# Shaping a minibinder for a DUF2147 domain

The binder covers a tyrosine-rich surface of β-strands and adjoining loops on a DUF2147 domain-containing protein from Flavobacteriaceae. The binder has 63 residues, and its second helix supplies most of the starting contacts. None of these designs has been made or tested, so every structure and binding effect is a prediction.

Target: MKQLLLTFLCLITLISCAQNNDEIVGTWTVKNQYYEAEYEVVEYKGKFFGKIHYYNDGKNEYKGNNEKKDYFLTDVEKKGKKYINGKMYLPGGSYYEVIFTLKNKDKLEALMTVEGQPYKETWKRKKKK

Starting binder: NKELIKKLEKMIKEIDKIMEEYRKKNEANDGGSDEDDTEFGKYILQKRILIDLLAQLKEEAQQ

The predicted pose of the binder on its target:
């Protein structure tokens, strides 16, 4: 009885650890007067990756393939309160280096240098209903 | 910031040309290839970042 309870307790702990995702994980939106976009951030082997779910600016529409592991954002590493070393890929294999900060559970700030300019944007968490 | 604004506008216009060529290619081929869809998504990402930076620079120029 004691041995079975201890084994069961260990299994519950392992399952709980596997279900405790980092707060950066989830679905995020960016919406303004110019466009709407939706991204998914996932964790893999202790790093974070992002893919495009959706984009529309009234001229172009893009719908991501949910089953394809086609990441535009790769290799993000958590370091303290920041998420550093992310590569946000462009056409042809170049990338912007990006740093994320969780401002709160629903707001993710991205910082990068674009064409020599400091650039910042905010992603809002998409809430499930 | 006027030279950078003109550069960004040119880059966005060039991206729009490329994306239109992808769209025409996909219509002719009854859909796109997986590689084309991936590259199209990266152009989308680049375009929206340039749009946002351009808007930020134009707001700063008004102040």

Each mutant is built on and compared with the baseline, the best design so far. Residues belong to the binder unless marked as the target's.

## K47Y

K47, in helix 2, forms a salt bridge with target D57 and a hydrogen bond with target N60. If it becomes tyrosine, which way does binding move?

Prediction: Upward, most likely, and K47Y joins the baseline. The tyrosine only grazes target Y55, D57 and N60, but R23 now reaches target K59 and N60. The benefit may be indirect.

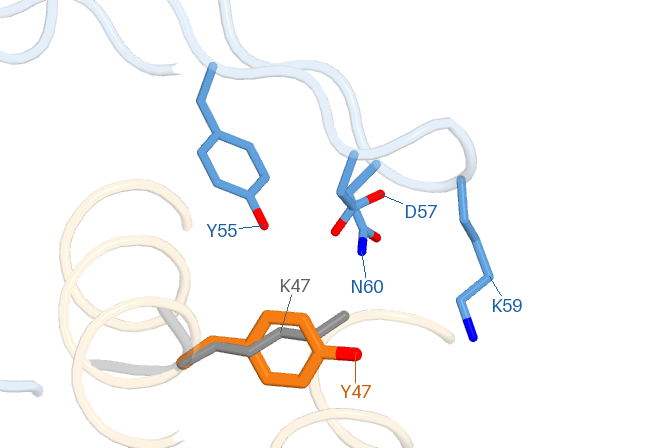
K47Y beside target Y55, D57, K59 and N60, with the old side chain gray, the new one orange and target residues blue. Here and below, any dashes link polar atoms that lie close in one sampled model; only those that persist from model to model count as bonds in the text.

## N1D/L4G/D37I/I49Y

N1 and L4 lie by target Q117, D37 makes a backbone hydrogen bond with target Y62, and I49 rests against target Y96, V114 and Y119. Is this mutant a poorer binder?

Prediction: Yes, far poorer. Y49 adds target M88 and M112, yet G4 and Q56 lose contact. The ring may crowd this hydrophobic patch, though glycine could also loosen helix 1.

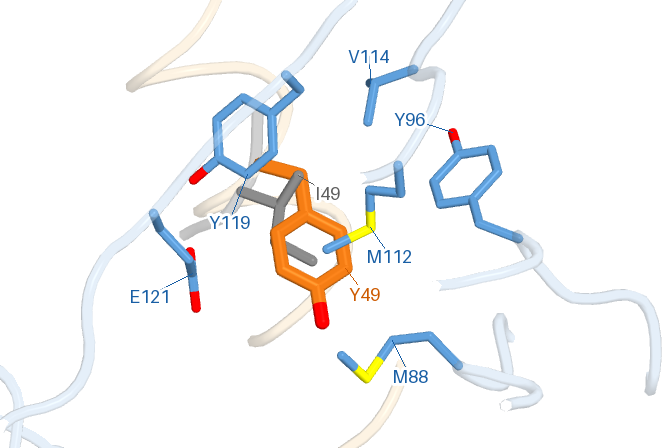
I49Y among target M88, Y96, M112, V114, Y119 and E121.

## R48V/I49W

R48, next to I49, hydrogen-bonds to target Y35 and Y39 and pairs with target E121. Do these mutations favor binding or disfavor it?

Prediction: They strongly disfavor it. V48 drops the polar contacts, while W49 extends to target M88, M112 and E121. Excess bulk at 49 is again plausible, but the effects are inseparable.

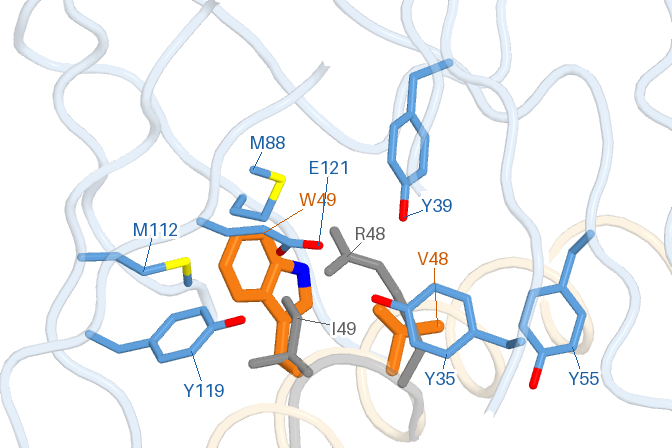
R48V/I49W with target Y35, Y39, Y55, M88, M112, Y119 and E121.

## K42R/L45Y

In helix 2, K42 lies against target L90 and P91, and L45 against target F72 and M88. Might this mutant bind more poorly?

Prediction: No, binding should be similar, so the baseline stays. Both keep their partners, with R42 adding target Y89 and Y45 target L90. This region seems to have room for larger side chains.

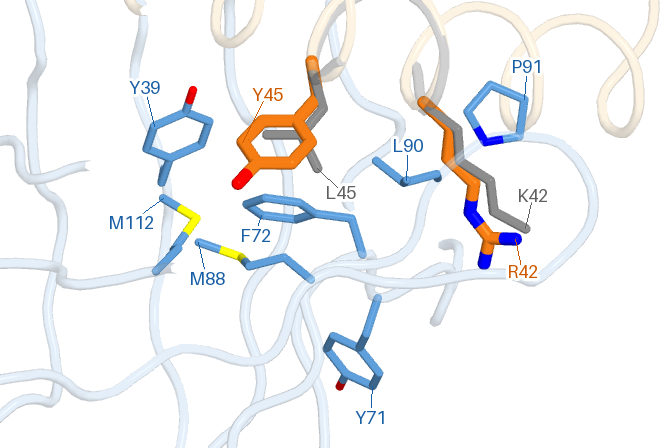
K42R/L45Y near target Y39, Y71, F72, M88, L90, P91 and M112.

## D36N

D36 sits in the loop between the helices, with no lasting target contact. True or false: D36N weakens binding.

Prediction: False, binding barely shifts, and the mutation is not kept. N36 is equally detached, which probably explains why removing the charge matters little.

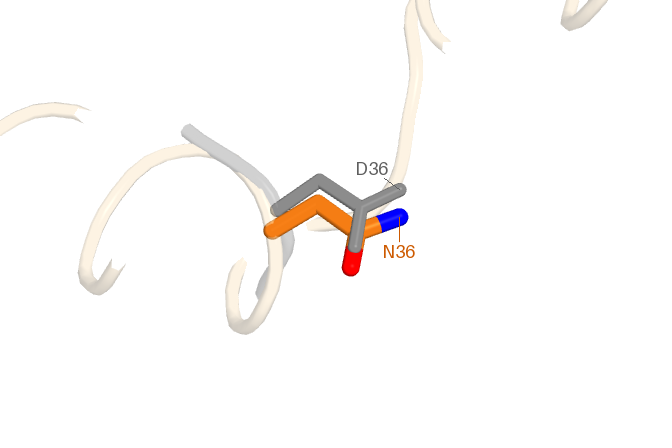
D36N, with no target residue close enough to draw.

## Y43E/Y47M

Y43 rests on target P91, and Y47 skims target Y55, D57 and N60. Where would replacing both rings send binding?

Prediction: Downward, most likely. The same neighbors remain, so contacts alone do not explain it. Glutamate may cover a proline less well than a flat ring does.

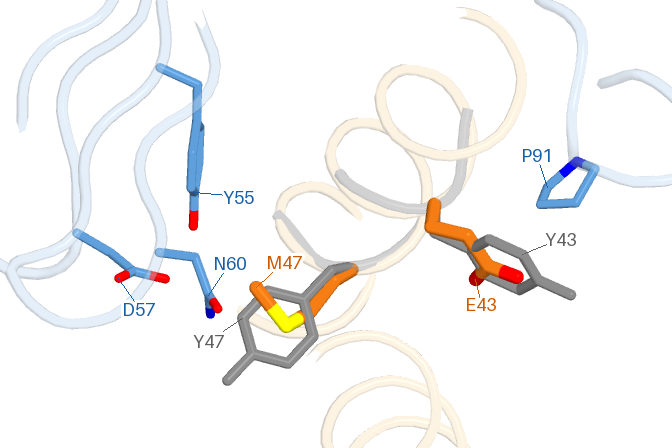
Y43E/Y47M with target Y55, D57, N60 and P91.

## L4I/D34T/Q46N/Q56S

L4 touches target Q117, D34 pairs with target K68, Q46 lies on target L90 and P91, and Q56 meets target Y119 and K120. Does this mutant bind less well?

Prediction: Yes, less well. T34 and S56 lose contact, and N46 trades target P91 for a hydrogen bond to target Y96. The losses may outweigh the gains.

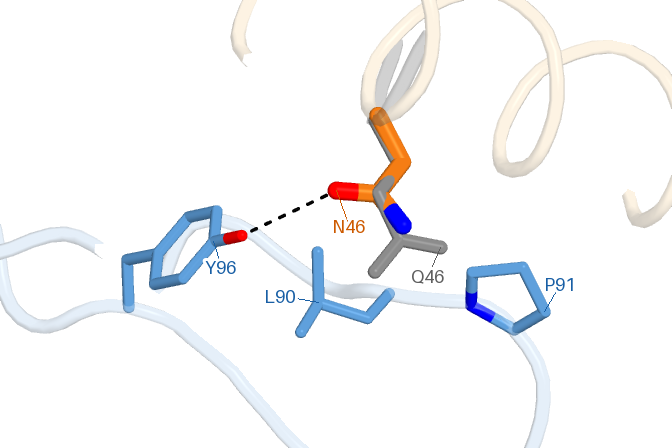
Q46N beside target L90, P91 and Y96.

## M19K/R23N/F40W/A55V

In helix 1, M19 and R23 contact target N60. In helix 2, F40 touches target Y62 and A55 target Y34. Do these changes help or hinder binding?

Prediction: They hinder it. K19 gains a salt bridge with target D57, while D16 loses its own with target K59. The contacts single out no clear cause.

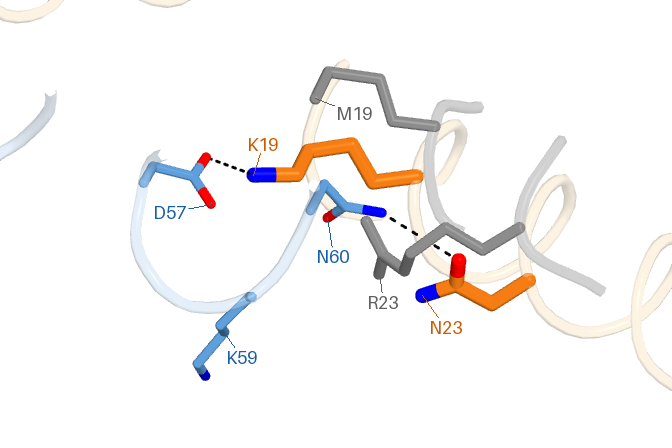
M19K/R23N near target D57, K59 and N60.

## Y43R/Q46M

Y43 and Q46 both lean on target P91, and Q46 also on target L90. Should we expect poorer binding?

Prediction: Yes, poorer binding is expected. Both replacements keep those partners. Tyrosine 43 has now been lost in two declining mutants, hinting that its ring matters, although neither isolates it.

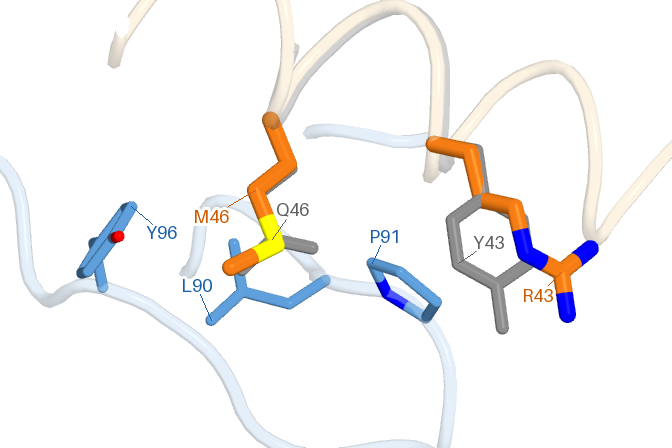
Y43R/Q46M with target L90, P91 and Y96.

## E39K/K42Y

E39 and K42 both touch target P91 from the start of helix 2. True or false: this pair weakens binding.

Prediction: False, binding is about level, and the baseline stands. K39 lets go, while Y42 meets target F72 and Y89 and hydrogen-bonds to the backbone of target Y71. Loss and gain may cancel.

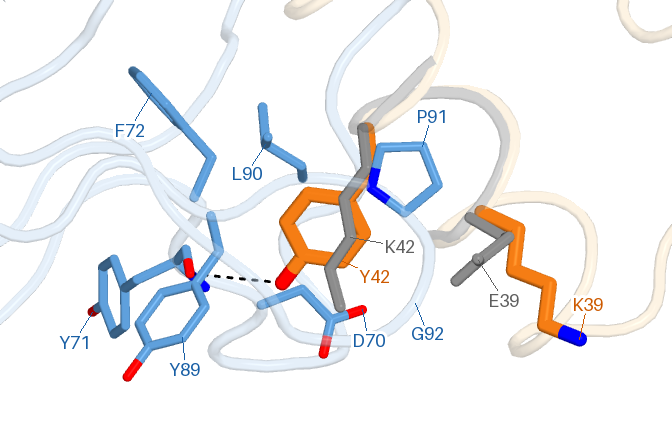
E39K/K42Y near target D70, Y71, F72, Y89, L90, P91 and G92.

## L8P/D37Q/R48A/Q56Y

L8 touches target E115, D37 target Y62 and Q56 target Y119, while R48 holds its polar network. Which way does binding go?

Prediction: Probably nowhere, and nothing is carried forward. P8 loses contact and A48 retains only target Y35. Surprisingly, the arginine's network appears dispensable here, which points toward tryptophan 49 as the problem in R48V/I49W.

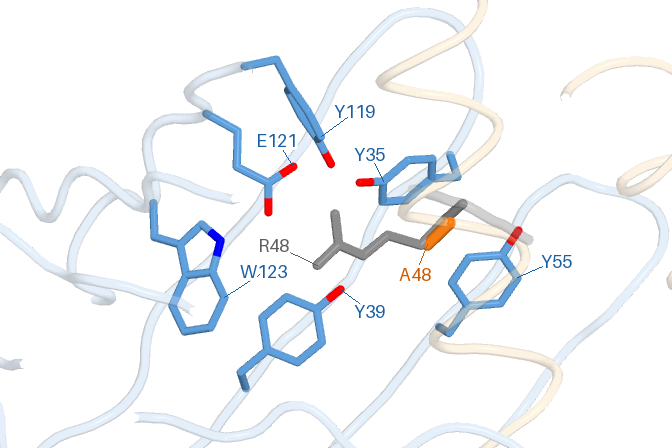
R48A with target Y35, Y39, Y55, Y119, E121 and W123.

## M19I/S33P/D34I/D36N

M19 touches target N60. In the loop, D34 pairs with target K68, while S33 and D36 have no stable partners. Is this mutant a poorer binder?

Prediction: No, a better one, and it becomes the baseline. P33 settles against target E61 and K63. The backbone of I34 hydrogen-bonds to the backbones of both, and that of N36 to target K63. The loop appears to dock along a strand edge. D36N alone changed little, so any contribution from it presumably depends on the others.

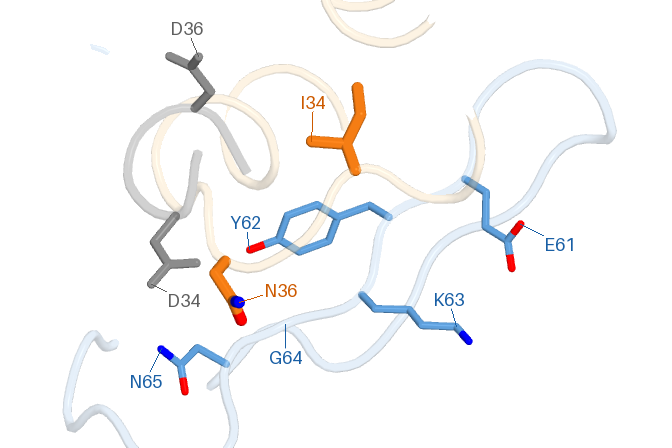
D34I/D36N by target E61, Y62, K63, G64 and N65, with the old binder laid onto the new pose.

## Q46E

Q46 still lies against target L90 and P91. Does glutamate here favor binding or disfavor it?

Prediction: It disfavors it. E46 has the same partners and nearly the same shape, so the likely cost is placing a charge against nonpolar side chains.

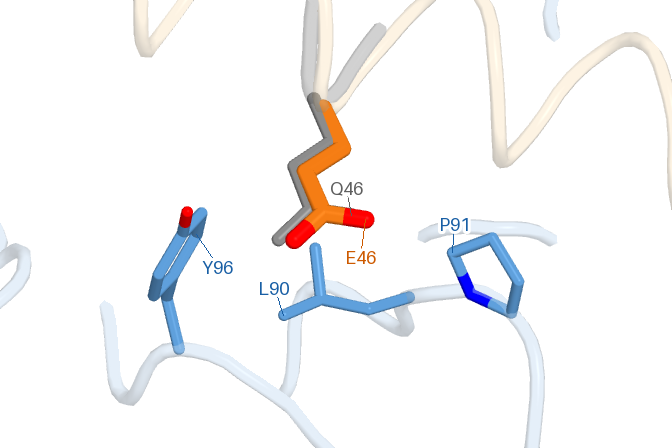
Q46E beside target L90, P91 and Y96.

## I34S

I34 pairs through its backbone with target E61 and K63. Might serine bind more poorly?

Prediction: Yes, poorer binding is expected. S34 merely brushes target Y62, and the neighboring P33 and N36 lose their hold on target K63. Isoleucine's β-branched side chain probably encourages the extended shape that backbone pairing needs.

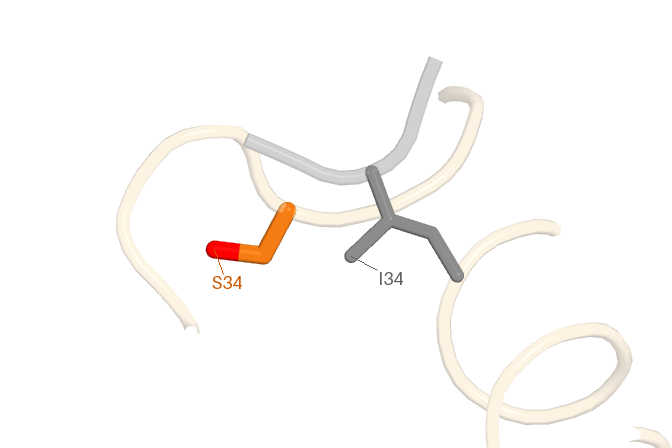
I34S, with the old binder laid onto the new pose and no target residue close enough to draw.

## I49S/L50I

I49 rests on target V114 and Y119, while L50 lightly touches target Y96, V114 and E115. True or false: these mutations weaken binding.

Prediction: True, and by a wide margin. No reliable bound arrangement emerges. Serine probably leaves the hydrophobic patch uncovered, though L50I may contribute.

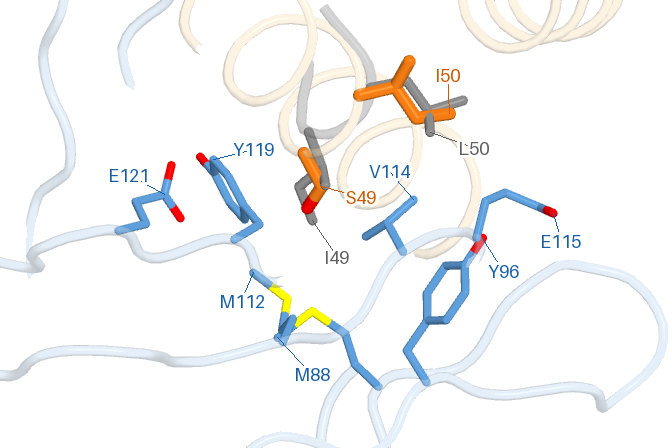
I49S/L50I with target M88, Y96, M112, V114, E115, Y119 and E121.

## M11S/Q46G

M11, in helix 1, touches target E115, and Q46 covers target L90 and P91. With both shortened, where does binding head?

Prediction: Downward, most likely. S11 loses contact and G46 scarcely reaches target L90. Lost packing and a more flexible helix 2 could both play a part.

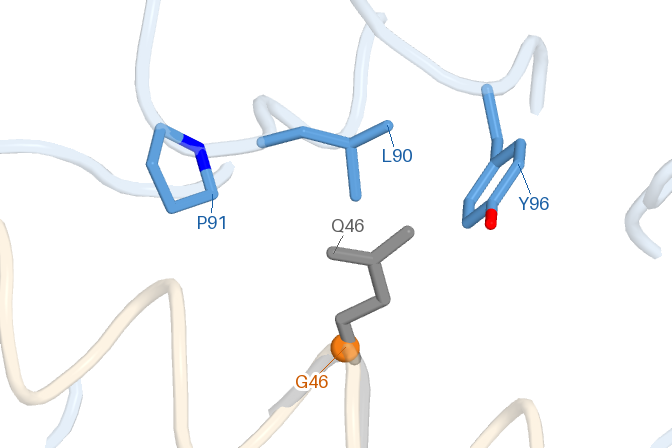
Q46G near target L90, P91 and Y96.

## D30G/I44L

D30, in the loop, has no lasting partner, and I44 sits against target Y55 and N60. Does this mutant bind less well?

Prediction: No, it binds better, and both mutations enter the baseline. L44 keeps the same neighbors, while L45 gains target I52 and I49 target M112. Leucine may seat the helix better, or glycine may relax the loop.

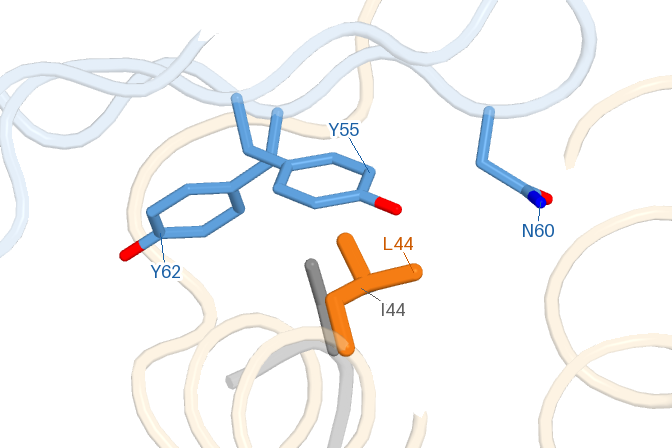
I44L with target Y55, N60 and Y62.

## L8D/L44A

L8 lies against target E115, and L44 against target Y55 and N60. Do these changes help or hinder binding?

Prediction: They hinder it severely, leaving no dependable binding pose. Alanine probably leaves a gap, and aspartate could repel target E115. Losing the L8 contact was tolerated in an earlier mutant, but without introducing a charge.

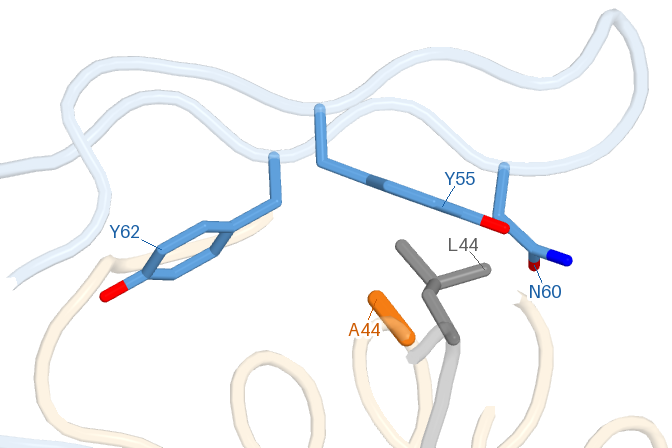
L44A with target Y55, N60 and Y62.

## E35D

E35, in the loop, grazes target Y62 and K63. Should aspartate be expected to bind more poorly?

Prediction: Yes, more poorly. D35 touches target K63, but N36 loses its backbone bond there and its contacts with target N66. The shorter side chain may disturb the loop's shape.

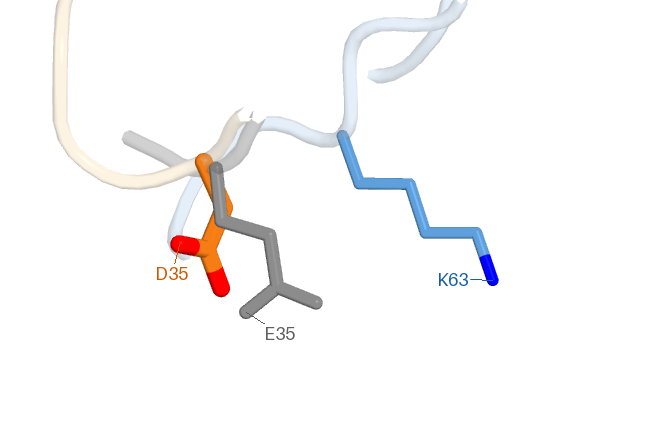
E35D beside target K63.

## What this target wants

The best design carries M19I/D30G/S33P/D34I/D36N/I44L/K47Y. It is predicted to bind far better than the start, with a confidently modelled interface.

Final binder: NKELIKKLEKMIKEIDKIIEEYRKKNEANGGGPIENDTEFGKYLLQYRILIDLLAQLKEEAQQ

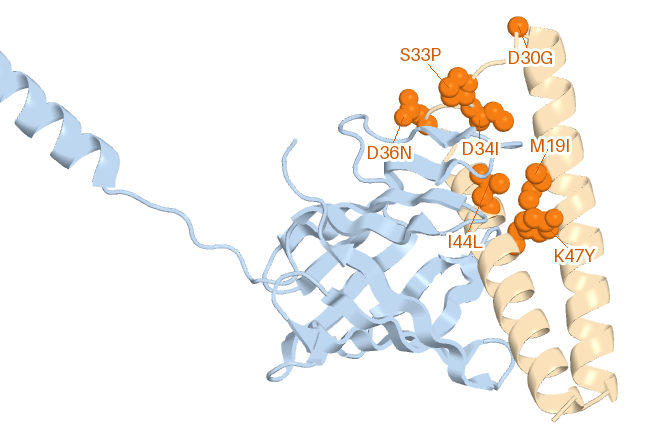
The final complex, with the target pale blue, the binder pale orange and side chains that differ from the start as orange spheres.

The predictions favor medium-sized aliphatic side chains along helix 2: L44 against target Y55, L45 against target Y39, I52 and F72, and I49 against target Y96, M112, V114 and Y119. Every mutant with an aromatic or serine at 49, or alanine at 44, fares far worse, though always alongside other changes. Near target L90 and P91, the predictions favor Y43 and neutral Q46, and count against glutamate at 46. Tyrosine is preferred to lysine at 47, while 42, 45 and 48 tolerate some substitution.

They also favor a loop that pairs backbone to backbone with target E61 and K63, with P33, I34, E35 and N36 in place. Serine at 34 and aspartate at 35 are each best avoided, since even side chains with little direct contact seem to shape that pairing.